Student: The target is a DUF3221 domain-containing protein from Halobacillus: MLTLCLITGCTNAGPIKSFEGYFHTVEASNTLRIDCSSAVQENDPYDTDIGYMCKVEVTENTIIETEDGKKLNVNDLAELDVEKTNTPKGVKVDLAEEQDINTSSSSREGLKASKIVISN

The starting nanobody is: EVQLVESGGGVVQPGGSLRLSCAASGSTISDYAMAWYRQAPGKQRELVALIRRSGSTDSADSVKGRFTISRVNAKDTVYLQMNSLRPEDTALYYCYMYQNRGKPPEFYWGQGTLVTVSS

The two are predicted to dock like this:
């Protein structure tokens, strides 16, 4: 049984350098809540329809831009908050260091971004 | 337009009980996961309890055995029964409705209902 799970679609999830998801909200202290459900691998032991939320810290070194390269700041992201719109934007997050998002909800917190790209 | 309206919050003494309700309009809830979050002053919003489309539930450790989430799809309503309340349960409680079976995912928040546990 375990040998069939060694195919590329069943590999062990390790730390990652980037992921794609959907922007949700800006929390206090420049923390972004991003739905990362499509990036969390299926060997997560929790069955949840509620989705997985990644909490991503924006630091002074974090670059935020659109796909076209237009520079943004955290205040620009606040206009995309799902409380103000029902159409969440796609995002790609490059992490400052490799981090685990697959193991637990606590591993999905305290993620530090080097770059965030917002879909047009 | 989808809206979630919470009710049932109030002031209660320690050890007391409250039942929160969240009524959805503009959509049915049958295809959605539902949850309650809470936010105390100066703290981040935290998950309290969730109930899946299947009816299975999960709760934060701090409320296990005291709080019970339930749903009545025919009424488009989700409930949070809160027993053995403690001062640390004082917070604004938010209803949350979610699905991620298509692209993009759908998220909806209610306005919140205030629960104060004090003598």
């Amino acid at each position: 049984m375990l040998t069939l799970c060694l195919i590329t679609g069943c590999t062990n999830a390790g730390p990652i350098k980037s992921f794609e998801g959907y922007f949700h909200t800006v929390e206090a202290s420049n923390t972004l809540r991003i739905d990362c459900s499509s990036a969390v691998q299926e060997n997560d032991p929790y069955d949840t329809d509620i989705g997985y939320m990644c909490k991503v810290e924006v630091t002074e070194n974090t670059i935020i831009e659109t796909e076209d390269g237009k520079k943004l700041n955290v205040n620009d992201l606040a206009e995309l908050d799902v409380e103000k719109t029902n159409t969440p934007k796609g995002v790609k997050v490059d992490l400052a260091e490799e981090q685990d998002i697959n193991t637990s909800s606590s591993s999905r917190e305290g993620l530090k971004a080097s770059k965030i790209v917002i879909s047009n | 337009e989808v809206q979630l309206v919470e009710s049932g919050g109030g002031v209660v003494q320690p050890g007391g009980s409250l039942r929160l309700s969240c009524a959805a309009s503009g959509s049915t809830i049958s295809d959605y996961a539902m949850a309650w979050y809470r936010q105390a002053p100066g703290k981040q919003r935290e998950l309290v309890a969730l109930i899946r489309r299947s009816g299975s539930t999960d709760s934060a450790d701090s409320v296990k055995g005291r709080f019970t989430i339930s749903r009545v799809n025919a009424k488009d309503t989700v409930y949070l029964q809160m027993n053995s309340l403690r001062p640390e349960d004082t917070a604004l409680y938010y209803c949350y409705m979610y699905q991620n079976r298509g692209k993009p995912p759908e998220f909806y928040w209610g306005q919140g209902t205030l629960v104060t546990v004090s003598s």

Tutor: All structures and binding changes discussed here are predicted rather than measured.

Student: Numbering the nanobody sequentially, what is the expected affinity change for aspartate 31 to glycine, alanine 33 to serine, arginine 53 to threonine and serine 54 to aspartate?

Tutor: A decrease. Neither this candidate nor the start docks reliably, so contacts cannot explain it. The start remains our baseline, the best design so far.

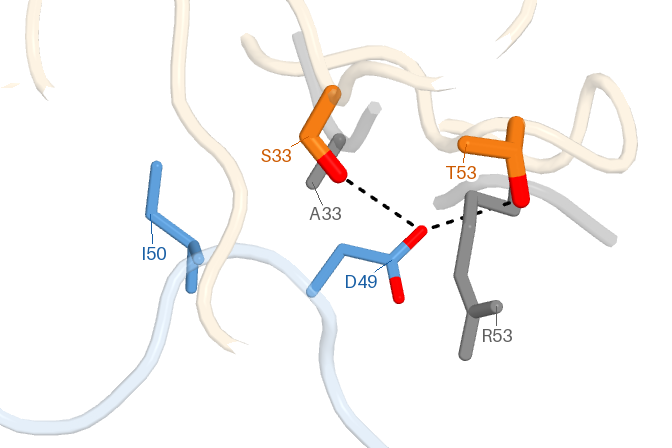
Alanine 33 to serine and arginine 53 to threonine near target Asp49 and Ile50, with old side chains gray, new ones orange and target residues blue. Only one of the repeated predictions is pictured each time, with dashes for its possible hydrogen bonds; the discussion ignores those that don't recur across predictions.

Student: Is combining arginine 53 to tryptophan, tyrosine 96 to arginine, tyrosine 98 to tryptophan and asparagine 100 to phenylalanine deleterious to binding?

Tutor: Yes, it is predicted to be. With these aromatics in CDR2 and CDR3, placement stays uncertain and the cause unclear.

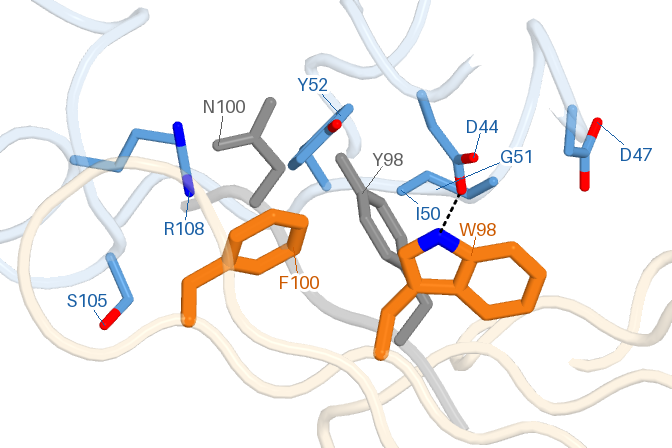
Tyrosine 98 to tryptophan and asparagine 100 to phenylalanine near target Ile50 and Tyr52, with the old binder overlaid on the new pose.

Student: Quick check on phenylalanine 107 to tyrosine: gain, loss, or wash?

Tutor: A predicted gain, and the new baseline. The nanobody now has a defined pose, with CDR3's Tyr107 against target His24, Asp35, Val82 and Pro88. It also hydrogen-bonds to Asp35, so the added hydroxyl plausibly suits this partly polar patch.

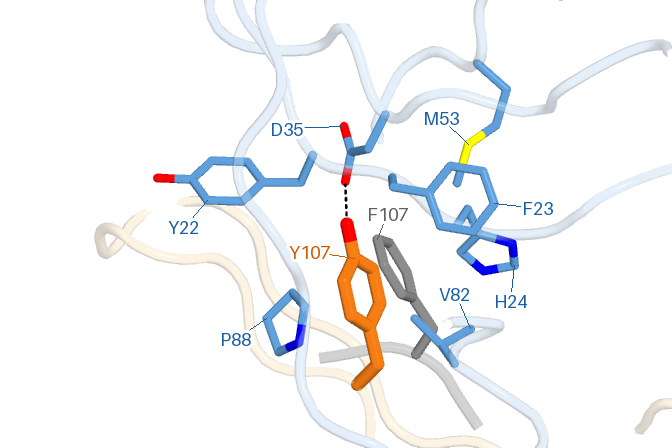
Phenylalanine 107 to tyrosine near target His24, Asp35, Val82 and Pro88.

Student: Should I expect tyrosine 96 to histidine, tyrosine 98 to arginine, lysine 103 to leucine and tyrosine 107 to phenylalanine to leave binding intact, or change it?

Tutor: Expect a change for the worse. The baseline's Tyr98 and Tyr107 both hydrogen-bond to target Asp35, while its Tyr96 and Lys103 only graze the surface. The candidate docks unreliably, and no single change can be blamed.

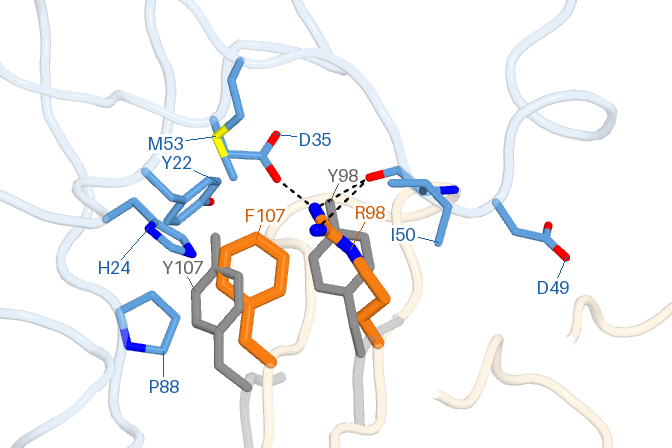
Tyrosine 107 to phenylalanine and tyrosine 98 to arginine near target His24 and Asp35.

Student: What's the binding outcome of leucine 50 to methionine, arginine 52 to leucine, asparagine 100 to isoleucine and proline 105 to valine?

Tutor: A predicted reduction. In that order, the original residues touch target Ile50, form a salt bridge with Asp47, hydrogen-bond to Ser37 and rest on Tyr22. Losing polar groups may matter, but the new contacts are uncertain.

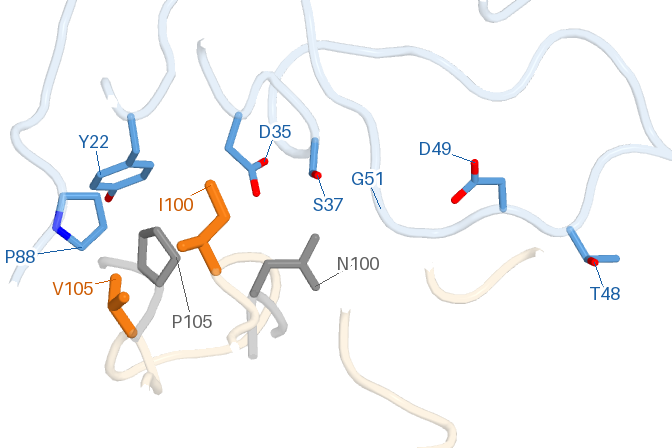
Asparagine 100 to isoleucine and proline 105 to valine near target Tyr22 and Ser37.

Student: What affinity change is expected for methionine 34 to valine, tyrosine 98 to arginine, lysine 103 to glycine and tyrosine 107 to phenylalanine?

Tutor: None to speak of, so the baseline stays. Binder Phe107 keeps most of the ring packing but loses the hydrogen bond to target Asp35, which now pairs with binder Arg98. The pose shifts, bringing binder Ala33 and Ala35 against target Ile50. Gains and losses may cancel.

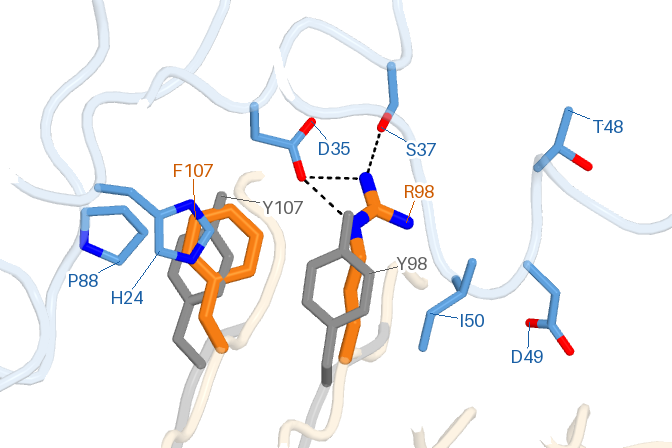
Tyrosine 107 to phenylalanine and tyrosine 98 to arginine near target Asp35 and Ile50.

Student: Is tyrosine 98 to arginine deleterious on its own?

Tutor: No, it is predicted to be neutral, and is not kept. A salt bridge replaces the hydrogen bond to target Asp35, and the bond to target Ser37 persists. However, packing against target Asp49 goes, as does binder Asn100's bond to Ser37, perhaps offsetting the charge pairing.

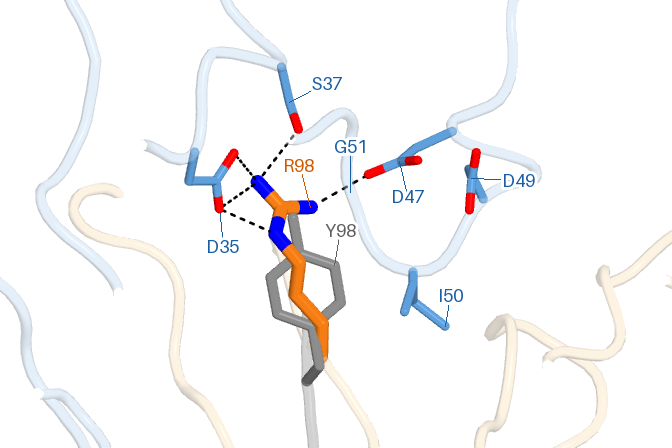
Tyrosine 98 to arginine near target Asp35, Ser37 and Asp49.

Student: Tyrosine 107 to aspartate: gain, loss, or wash?

Tutor: A large predicted loss, with no dependable pose. Aspartate removes the ring lying against target His24, Val82 and Pro88, and would probably repel target Asp35.

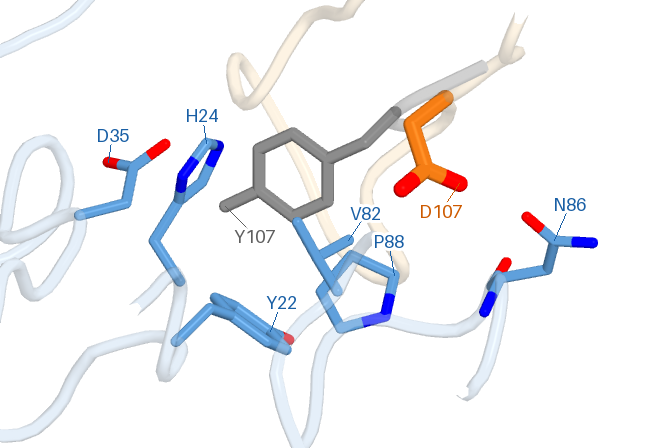
Tyrosine 107 to aspartate near target His24, Asp35 and Val82.

Student: Should tyrosine 107 to histidine leave binding intact, or change it?

Tutor: Expect it to become much worse. Docking turns uncertain. Histidine is aromatic and can hydrogen-bond, but may be too small and polar to replace tyrosine against target Val82 and Pro88.

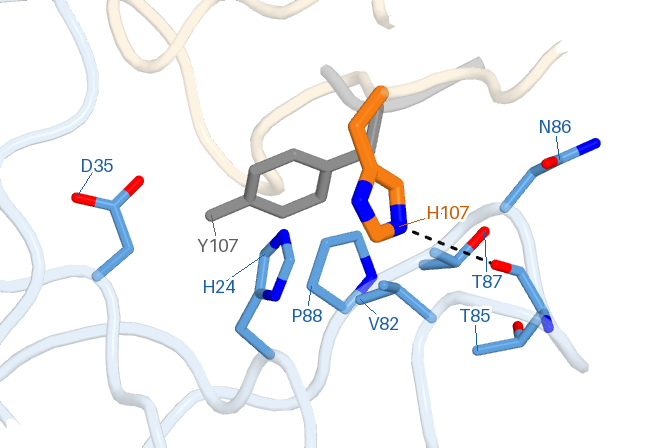
Tyrosine 107 to histidine near target Asp35, Val82 and Pro88.

Student: What's the outcome of tyrosine 96 to histidine, tyrosine 98 to arginine, lysine 103 to glycine and proline 104 to methionine?

Tutor: A predicted improvement, and all four enter the baseline. In a shifted pose, binder Arg98 forms salt bridges with target Asp35 and Asp49. The binder's Gly103 backbone hydrogen-bonds to target Tyr22, which lysine only brushed, and its Met104 keeps proline's Tyr22 contact while reaching target Pro88. Binder His96 has no steady partner. Arginine alone is neutral, so the benefit seems to need one or more of its companions.

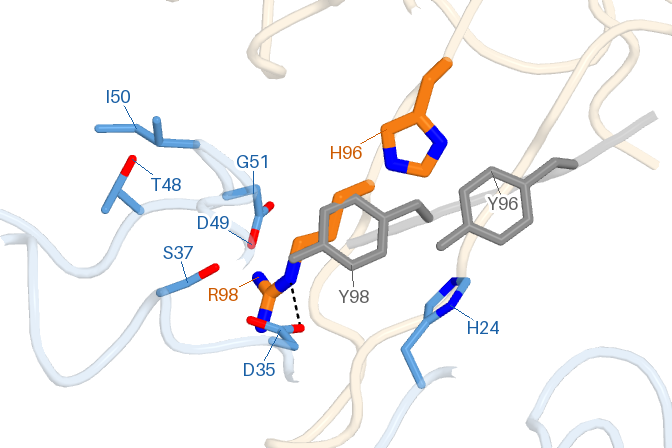
Tyrosine 98 to arginine and tyrosine 96 to histidine near target His24, Asp35 and Asp49.

Student: What is the expected affinity change for arginine 98 to glutamine?

Tutor: A decrease. Neutral glutamine trades the salt bridges to target Asp35 and Asp49 for a hydrogen bond to the backbone of target Ile50. The nanobody shifts, and its Ala33 and Arg52 lose their packing against Ile50, which may also contribute.

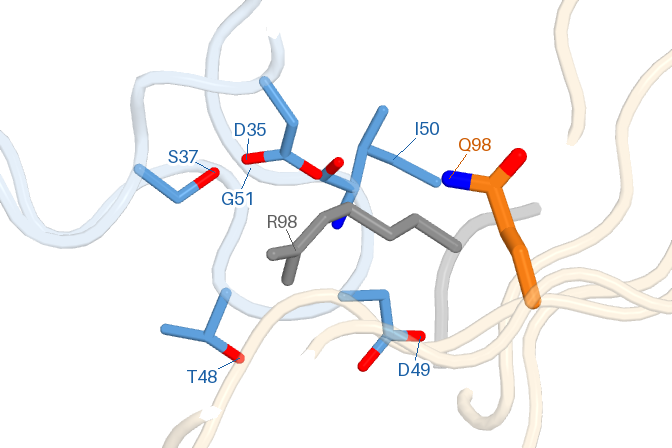
Arginine 98 to glutamine near target Asp35, Asp49 and Ile50.

Student: Is combining tyrosine 32 to glycine, serine 59 to phenylalanine and tyrosine 107 to methionine deleterious?

Tutor: Yes, severely so in the prediction, and no clear pose remains. Binder Tyr32 had rested on target Asp49, and methionine lacks the ring and hydroxyl of binder Tyr107. Either loss could matter, as could the added bulk at position 59.

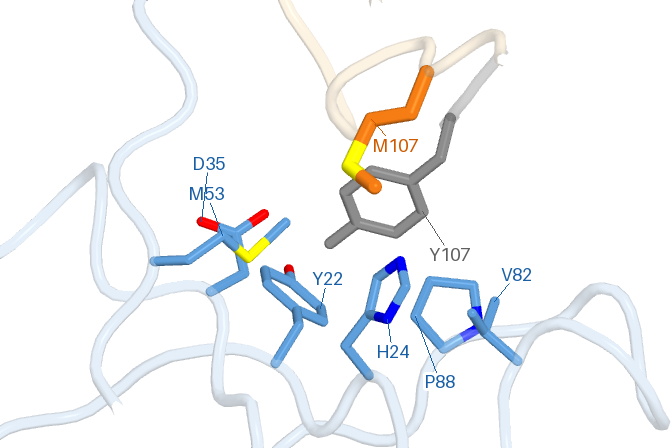
Tyrosine 107 to methionine, overlaid on the earlier pose, near target His24 and Asp35.

Student: Quick check on proline 105 to tyrosine: gain, loss, or wash?

Tutor: A large predicted loss. Binder Pro105 nestles against target Tyr22 and Pro88, whereas the candidate cannot be placed reliably. Proline's compact, rigid ring probably fits that spot and helps shape CDR3.

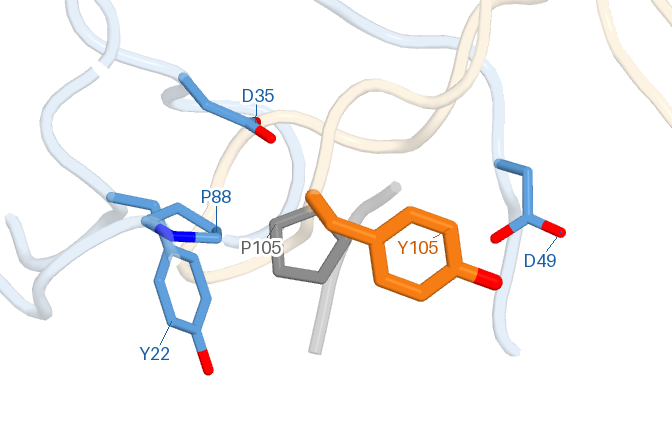
Proline 105 to tyrosine, overlaid on the earlier pose, near target Tyr22 and Pro88.

Student: Should aspartate 31 to serine, serine 59 to glycine and arginine 98 to serine leave binding intact, or change it?

Tutor: Expect a large change for the better, and all three join the baseline. Their own contacts don't explain it: binder Ser31 and Ser98 just brush target Ile50, position 59 still grazes target Ser105, and arginine's salt bridges vanish. But the pose shifts, bringing framework Tyr37, Arg45 and Glu46 against target His24, Glu83 and Glu27, respectively. Smaller side chains may together let the nanobody seat better.

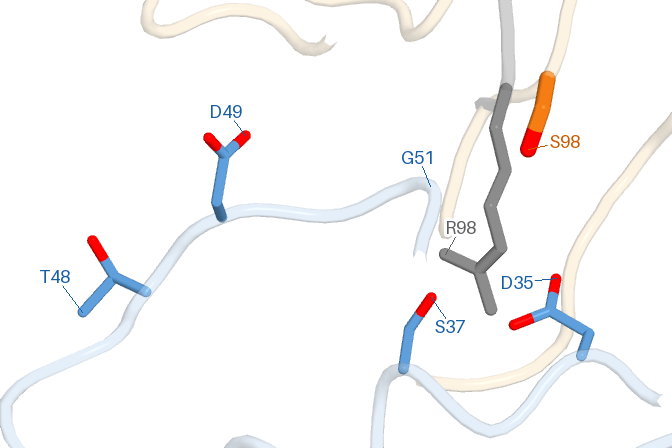
Arginine 98 to serine near target Asp35, Ser37 and Asp49.

Student: What's the binding outcome of histidine 96 to tyrosine, methionine 104 to proline and tyrosine 107 to phenylalanine?

Tutor: A large predicted reduction. The baseline's His96 now hydrogen-bonds to target His24, its Met104 lies against target Tyr22, and its Tyr107 bonds to target Asp35. Reverting all three leaves docking uncertain and their separate shares unknown.

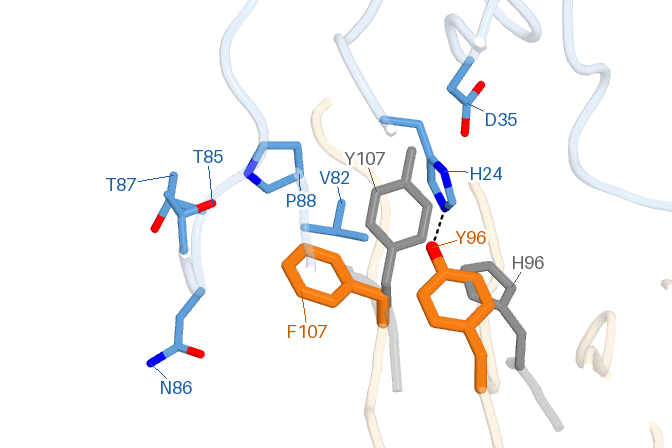
Tyrosine 107 to phenylalanine and histidine 96 to tyrosine near target His24 and Asp35.

Student: What affinity change is expected for alanine 33 to serine, proline 105 to isoleucine and tyrosine 107 to phenylalanine?

Tutor: A large decrease, without a trustworthy pose. The candidate adds polarity where alanine meets target Ile50, replaces the proline against target Tyr22, and drops the hydroxyl facing target Asp35. Any of these could contribute.

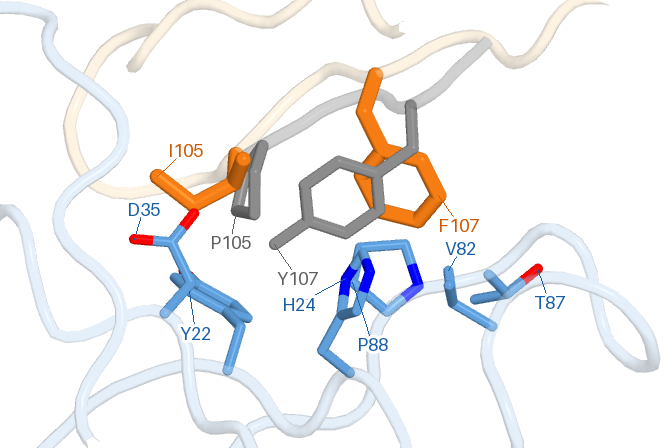
Tyrosine 107 to phenylalanine and proline 105 to isoleucine near target Tyr22 and Asp35.

Student: Is combining serine 54 to lysine, aspartate 58 to tyrosine and asparagine 100 to valine deleterious?

Tutor: Yes, predicted binding falls sharply. Binder Ser54 had hydrogen-bonded to target Asp49, and binder Asp58 had paired with target Arg108, while Asn100 hardly reached the target. Losing those CDR2 interactions is a plausible cause, though the new placement is unclear.

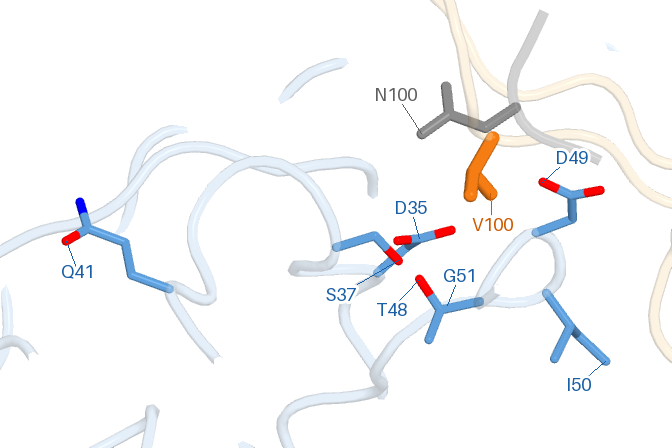
Asparagine 100 to valine near target Ser37, Asp49 and Ile50.

Student: Arginine 52 to threonine: gain, loss, or wash?

Tutor: A large predicted loss. Binder Arg52 lies along target Asp49 through Tyr52 and bonds to the backbone of target Gly51. Threonine bonds to Asp49 and removes a like charge near target Arg108, but covers less of the loop, and framework contacts with target Glu27 disappear. Arginine's reach seems to outweigh any repulsion.

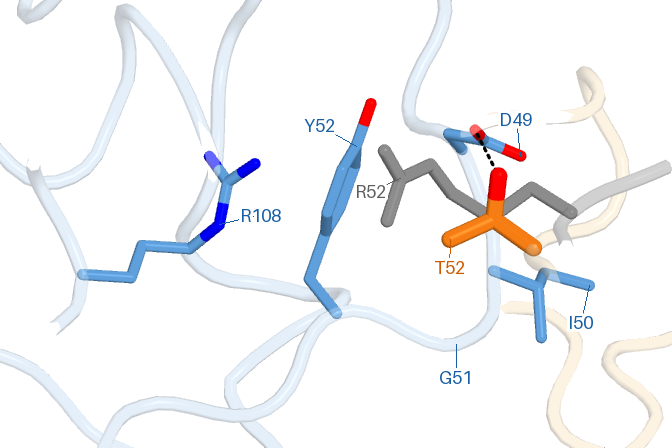
Arginine 52 to threonine near target Asp49, Gly51, Tyr52 and Arg108.

Student: Which design comes out best overall?

Tutor: The one carrying Ser31, Gly59, His96, Ser98, Gly103, Met104 and Tyr107, predicted to bind far better than the start: EVQLVESGGGVVQPGGSLRLSCAASGSTISSYAMAWYRQAPGKQRELVALIRRSGSTDGADSVKGRFTISRVNAKDTVYLQMNSLRPEDTALYYCHMSQNRGGMPEYYWGQGTLVTVSS

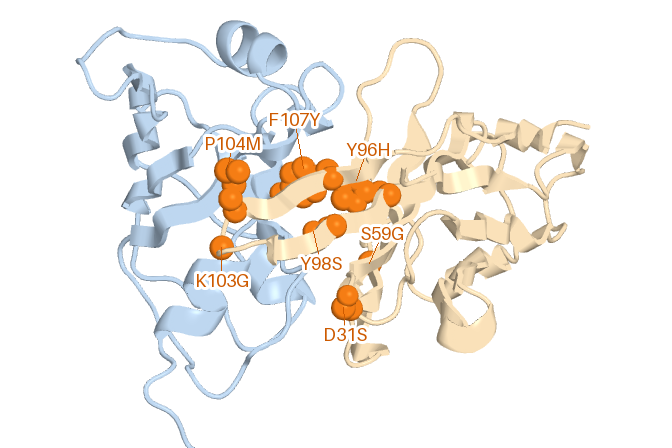
The final complex, with the target pale blue, the binder pale orange and side chains that differ from the start as orange spheres.

Student: What does this target want from a binder?

Tutor: In CDR3, the predictions favor tyrosine at 107, with its ring against target His24, Val82 and Pro88 and a hydrogen bond to Asp35, and compact proline at 105 against target Tyr22. Histidine at 96, a small serine at 98 and methionine at 104 are favored, though only within combinations.

In CDR2, they favor a long arginine at 52 along the target's Asp49 to Tyr52 loop and, less certainly, serine at 54 for target Asp49 and aspartate at 58 for target Arg108. The framework completes the modelled interface at target His24, Glu27 and Glu83.

They disfavor aspartate or histidine at 107, tyrosine at 105 and threonine at 52. They also caution against judging a change by one salt bridge, since the best design has none at position 98.